Student: The target is a cupin type-2 domain-containing protein from Acidimicrobiia.

Target sequence: MEARSHHPDRTYPHLAAGPDLTLIDVGPDFWATIDDRPELHTGRLVTSFEMNADWDVWEMHPKGDELILVTEGKVRFRLDDDATVAELVVEAPEYVIVPTGVWHTADAMGPARLVIITWGDGTTHRPR

Starting minibinder: MTFEEMMEMLRESLDKLDQGYIARTYFYLMEELKKQGGTPEQQKRLKELFIEVMKRFFEEMAKR

Modelled complex:
């Protein structure tokens, strides 16, 4: 494989078992067809995008911890572990770990960019 | 929420110009559609709209 740079918004690494990783091109149909790619039902996906608005849902990953790195700007995350709701302002270049099973959401504090490393199998959502 | 309201909510998600926002909206709506017994045709229509919305998002990002 020839070495070159990759833009993180257009190419997502998939981190499965073993020493190699797979690069996945991100087109308009990526998220719509992810369930049809069984190799993506295990391991972690490294995603990247701008954040311009409050999330409209809570999200929960039942099968693995998630890392959310803020690479530009700052974001207020809310983590609900059924006992309390923690509120965390995370500013670049810091990150937060969302533990397995913890419902989480985010508030925009101006434009931000995120890199997220997620074990995505079984992810579910609820209204905010 | 009715199926037509779901479709409109997904169309409106484009206004944020935020890929994560659009994708989370779609996944939430598809989960809800399945819970309320949405037909395979309705699921297909929602998925097709999501792809169209995401195509428009990529077109908008390409203008920058």
């Amino acid at each position: 494989m020839e070495a070159r740079s990759h833009h993180p918004d257009r190419t997502y690494p998939h981190l499965a078992a073993g020493p190699d990783l797979t690069l996945i091109d991100v087109g308009p149909d990526f998220w719509a067809t992810i369930d049809d790619r069984p190799e993506l039902h295990t391991g972690r996906l490294v995603t990247s995008f701008e954040m311009n608005a409050d999330w409209d849902v809570w999200e929960m990953h039942p099968k693995g911890d998630e890392l959310i790195l803020v690479t530009e700007g700052k974001v207020r995350f809310r983590l609900d572990d059924d006992a309390t709701v923690a509120e965390l302002v995370v500013e670049a270049p810091e990150y937060v770990i969302v533990p397995t099973g913890v419902w989480h959401t985010a508030d925009a504090m101006g434009p931000a960019r995120l890199v997220i490393i997620t074990w995505g199998d079984g992810t579910t959502h609820r209204p905010r | 929420m009715t199926f037509e309201e779901m479709m409109e909510m997904l169309r409106e998600s484009l206004d944020k110009l935020d890929q994560g926002y659009i994708a989370r909206t779609y996944f939430y709506l598809m989960e809800e559609l399945k819970k309320q017994g949405g037909t395979p045709e309705q699921q297909k229509r929602l998925k097709e709209l999501f792809i169209e919305v995401m195509k428009r998002f990529f077109e908008e990002m390409a203008k920058r």

The structures and binding effects here come from a prediction model, so they are presumably fair guesses, but nothing is measured.

What does arginine in place of the binder's Lys47 do?

Tutor: Expected binding is about the same, so the starting design remains the parent. From helix 3, either side chain hydrogen-bonds to the backbone of the target's Ala32 and forms a salt bridge with its Asp36. Only the packing against Ala32 is lost.

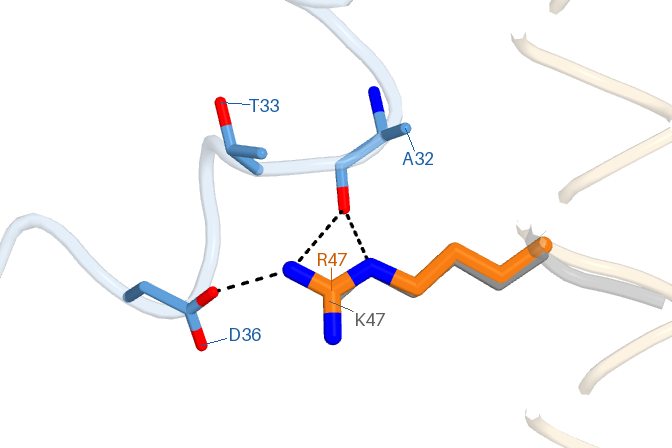
Arginine in place of Lys47 near Ala32, Thr33 and Asp36, with the old side chain gray, the new one orange and target residues blue. The close-ups each come from a single predicted structure, whose polar contacts are dashed; the text counts only contacts that most of the models share.

Student: What about valine in place of Ala23?

Tutor: This mutant is expected to be a much weaker binder, and we discard it. Ala23, in helix 2, rests against the target's Trp31, but with valine no reliable complex emerges. Branching so close to the backbone may suit that spot poorly.

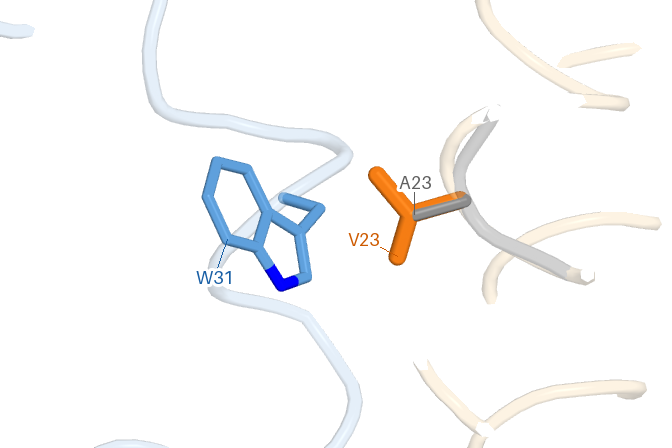
Valine in place of Ala23, overlaid on the parent's pose beside the target's Trp31.

Student: And leucine in place of Phe58?

Tutor: It should bind about as well, and the parent stays. In helix 3, phenylalanine covers the target's loop at Val26, Gly27 and Pro28. Leucine loses Val26 but keeps the rest, which seems to be enough hydrophobic contact.

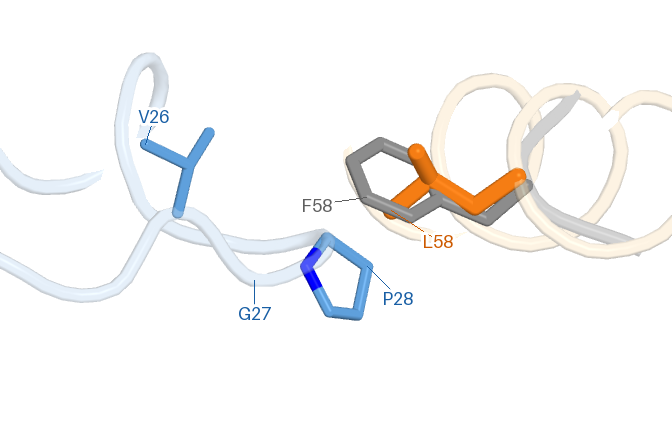
Leucine in place of Phe58, with the target's Val26, Gly27 and Pro28.

Student: How does asparagine in place of Tyr21 fare?

Tutor: Predicted binding hardly changes, so we keep tyrosine. Both pack against the target's Asp56 from helix 2. Asparagine adds hydrogen bonds to its side chain and backbone, and the binder's Lys16 gains a salt bridge to it. But the binder's Thr25 loses its bond to Asp56, and Asp18 leaves the target's Met51, so gains and losses may cancel.

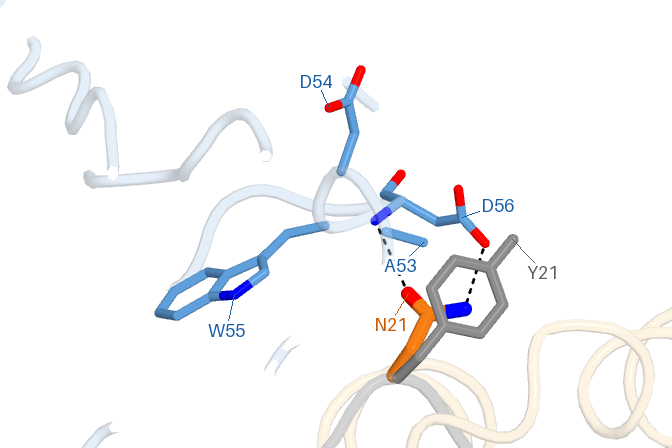
Asparagine in place of Tyr21, with the target's Ala53 through Asp56.

Student: What happens with asparagine in place of Asp18?

Tutor: We expect a far weaker binder and keep aspartate. This loop residue packs against the target's Met51 and hydrogen-bonds to the backbone of its Asn52 and Ala53. The mutant has no dependable docking position. As the shapes are similar, the charged carboxylate probably matters, being a better acceptor for backbone NH groups.

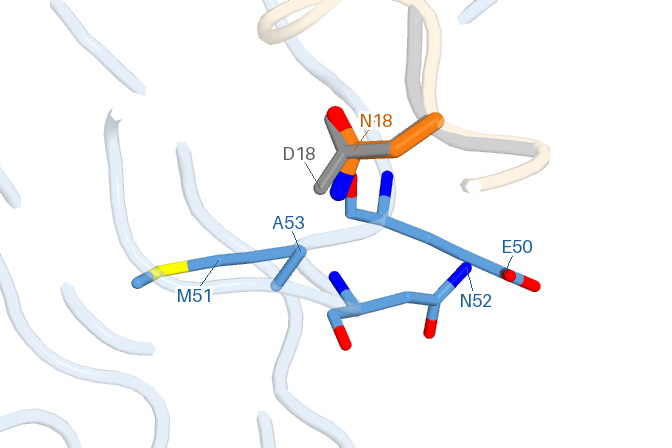
Asparagine in place of Asp18, overlaid on the parent's pose near the target's Glu50 through Ala53.

Student: And alanine in place of Arg24?

Tutor: That is expected to be a weaker binder, so arginine stays. Its long side chain extends from helix 2 across the target's Trp55 and Val57, whereas alanine only grazes Val57 and His125. The binder's Tyr21 takes over from Thr25 in bonding to the target's Asp56, and Asp18 loses its bond to the target's Ala53. The missing packing is a likely cause.

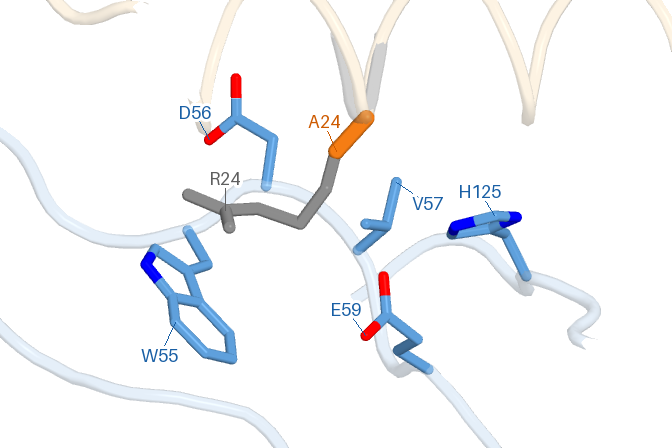
Alanine in place of Arg24, with the target's Trp55, Asp56, Val57, Glu59 and His125.

Student: What does aspartate in place of Tyr28 do?

Tutor: It gives what is expected to be a much weaker binder, and is dropped. Tyrosine, in helix 2, lies against the target's Val57, His125, Arg126 and Pro127. Aspartate reaches only Val57, and probably pays for putting a charge against a nonpolar surface.

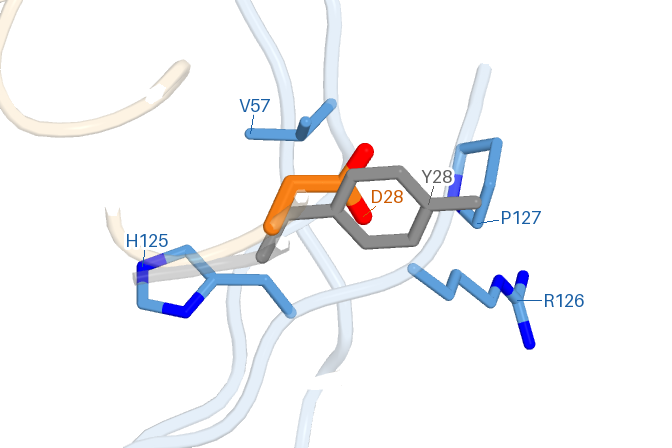
Aspartate in place of Tyr28, with the target's Val57, His125, Arg126 and Pro127.

Student: How about alanine in place of Gly20?

Tutor: A far weaker binder is expected, so glycine remains. In helix 2, it just brushes the target's Phe49. With alanine the binder shifts, the methyl skims the target's Thr123, and Asp18 loses its packing on the target's Met51 and its bond to Ala53. There may be no room for a side chain in the original pose.

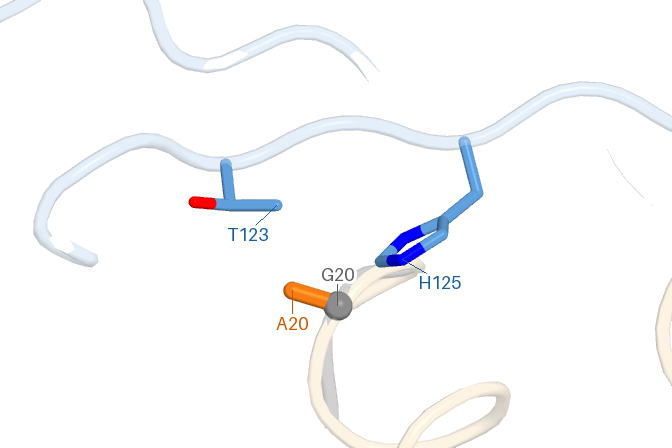
Alanine in place of Gly20 near the target's Thr123 and His125, with the parent overlaid on the mutant's pose.

Student: And histidine in place of Tyr21?

Tutor: The prediction is essentially level, and the parent is unchanged. Histidine packs against the target's Asp56 as tyrosine does. The binder's Thr25 loses its bond to Asp56, and Tyr28 its contact with the target's Arg126, at little apparent cost.

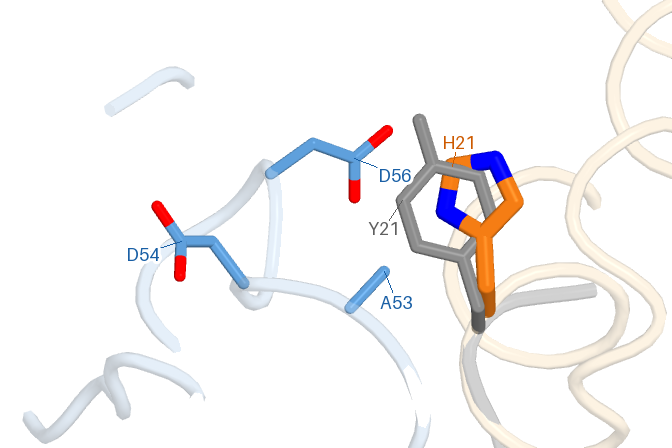
Histidine in place of Tyr21, with the target's Ala53, Asp54 and Asp56.

Student: What about glutamate in place of Arg24?

Tutor: The mutant is expected to be a much weaker binder, and we set it aside. Packing on the target's Trp55 and Val57 goes, and the binder's Tyr21 again replaces Thr25 in bonding to Asp56. Glutamate also sits near the target's Glu59, so repulsion plausibly explains why it fares worse than alanine.

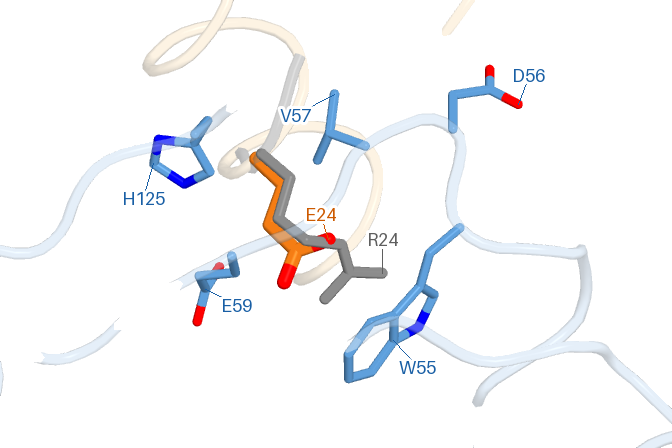
Glutamate in place of Arg24, with the target's Trp55, Asp56, Val57, Glu59 and His125.

Student: How does phenylalanine in place of Tyr28 compare?

Tutor: It is expected to bind about equally well, so tyrosine stays. The ring still meets the target's Val57, His125, Arg126 and Pro127, suggesting that the hydroxyl adds little.

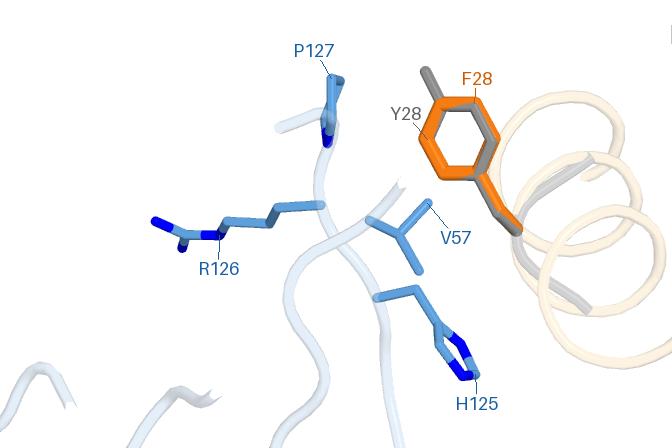
Phenylalanine in place of Tyr28, with the target's Val57, His125, Arg126 and Pro127.

Student: And glutamine in place of Thr25?

Tutor: This mutant is expected to be a stronger binder and becomes the parent. Both residues hydrogen-bond to the target's Asp56 from helix 2, so the contacts don't explain the gain. Glutamine may reach more comfortably, and it generally suits a helix better.

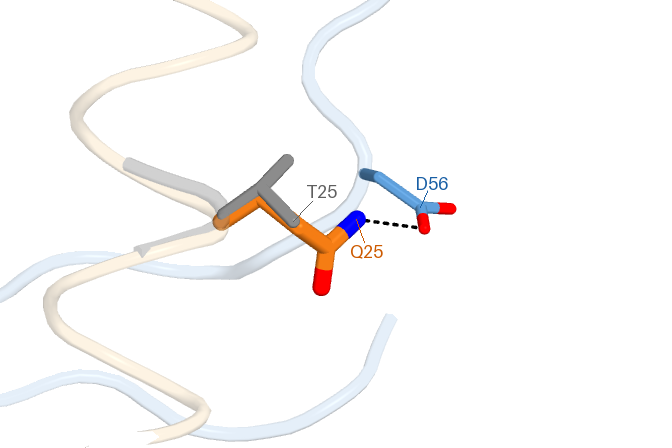
Glutamine in place of Thr25, with the target's Asp56.

Student: What does phenylalanine in place of Met54 do?

Tutor: We expect a much weaker binder, so methionine stays. It packs against the target's Pro28 from helix 3, while the mutant yields no trustworthy pose. A rigid ring may not fit where a flexible chain does.

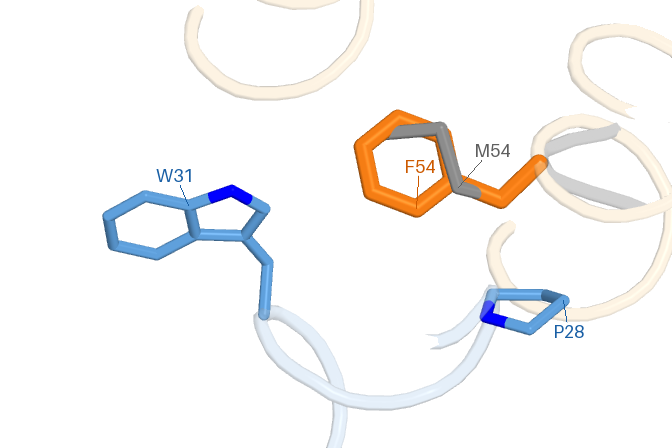
Phenylalanine in place of Met54, overlaid on the parent's pose near the target's Pro28 and Trp31.

Student: What about lysine in place of Ala23?

Tutor: A stronger binder is expected, and this becomes the parent, carrying Gln25 too. Lysine keeps alanine's contact with the target's Trp31 and also reaches Phe49. Its unbranched chain can probably slip along those rings, which suggests valine's trouble is shape rather than size.

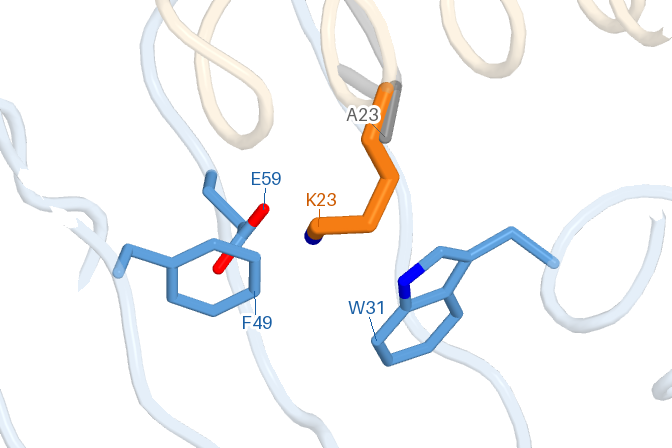
Lysine in place of Ala23, with the target's Trp31, Phe49 and Glu59.

Student: And valine in place of Tyr28?

Tutor: Expected binding is about unchanged, and we keep the parent. Valine still touches the target's Val57, His125, Arg126 and Pro127, though the binder's Arg24 loses contact with His125. Nonpolar packing seems to matter more here than an aromatic ring.

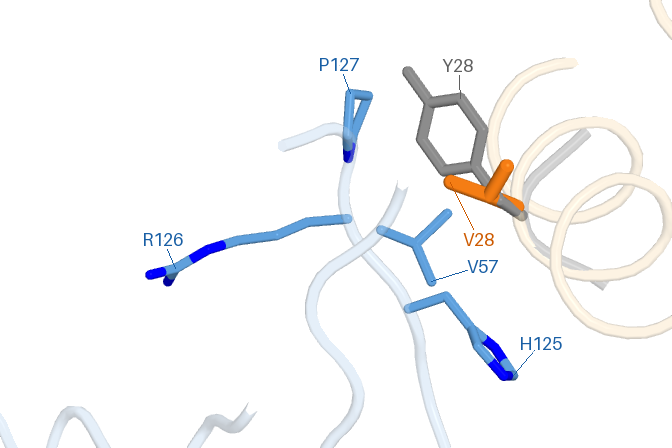
Valine in place of Tyr28, with the target's Val57, His125, Arg126 and Pro127.

Student: How does phenylalanine in place of Leu17 fare?

Tutor: It makes little predicted difference, so leucine remains. This loop residue bonds to the target's Asn52 through its own backbone, which either amino acid can do. The binder's Arg64 loses a salt bridge with the target's Glu50, without evident harm.

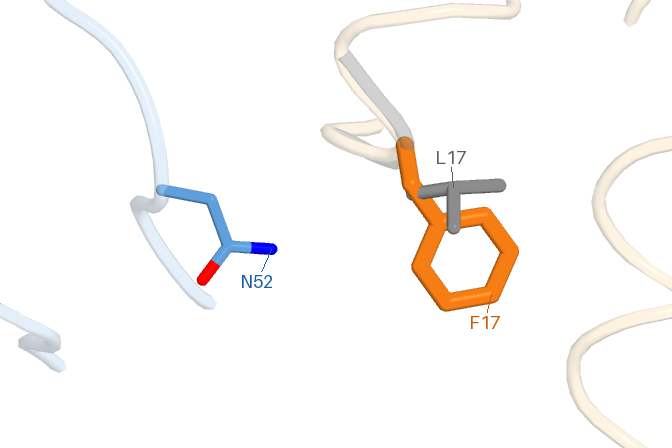
Phenylalanine in place of Leu17, with the target's Asn52.

Student: And glutamine in place of Glu31?

Tutor: Similar binding is expected, and the parent stands. From helix 2, glutamate packs against and hydrogen-bonds to the target's Thr124 and His125. Glutamine keeps only the bond to His125's backbone, while the binder's Lys47 regains a salt bridge with the target's Asp36, perhaps compensating.

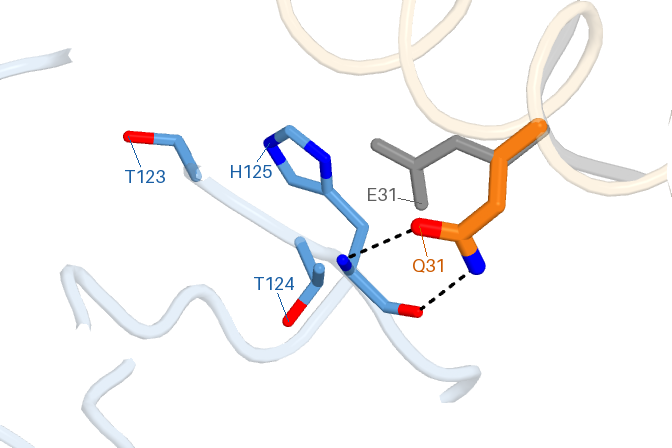
Glutamine in place of Glu31, with the target's Thr123, Thr124 and His125.

Student: Which design comes out best?

Tutor: The one with lysine in place of Ala23 and glutamine in place of Thr25. Its interface is confidently predicted, and it is expected to be a stronger binder than the starting design.

Final sequence: MTFEEMMEMLRESLDKLDQGYIKRQYFYLMEELKKQGGTPEQQKRLKELFIEVMKRFFEEMAKR

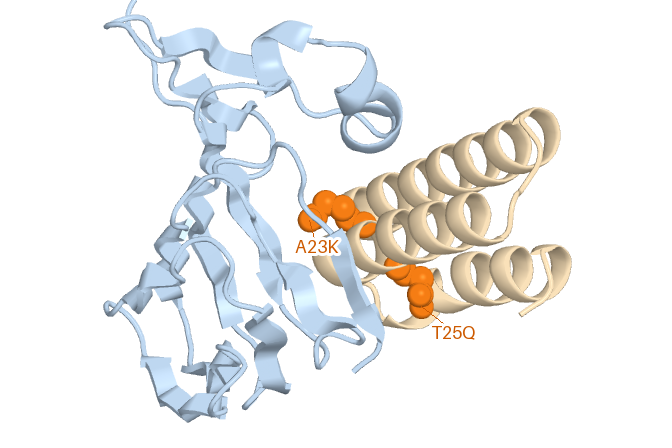
The final complex, with the target pale blue, the binder pale orange, and Lys23 and Gln25 as orange spheres.

Student: So what does this target want from a binder?

Tutor: The predictions favor a binder with Asp18 against the backbone of the target's Asn52 and Ala53, and glycine at position 20. Along helix 2, they favor Lys23 against the target's Trp31 and Phe49, Arg24 across its Trp55 and Val57, and Gln25 bonded to its Asp56. Binder position 28 suits tyrosine, phenylalanine or valine, packed between the target's Val57 and Pro127. In helix 3, flexible Met54 and a hydrophobic residue at 58 cover the target's Pro28. Binder positions 17, 21, 31 and 47 tolerate the alternatives tried.

The predictions argue against asparagine at 18, even a methyl at 20, valine at 23, shortening Arg24, a negative charge at 24 or 28, and phenylalanine at 54.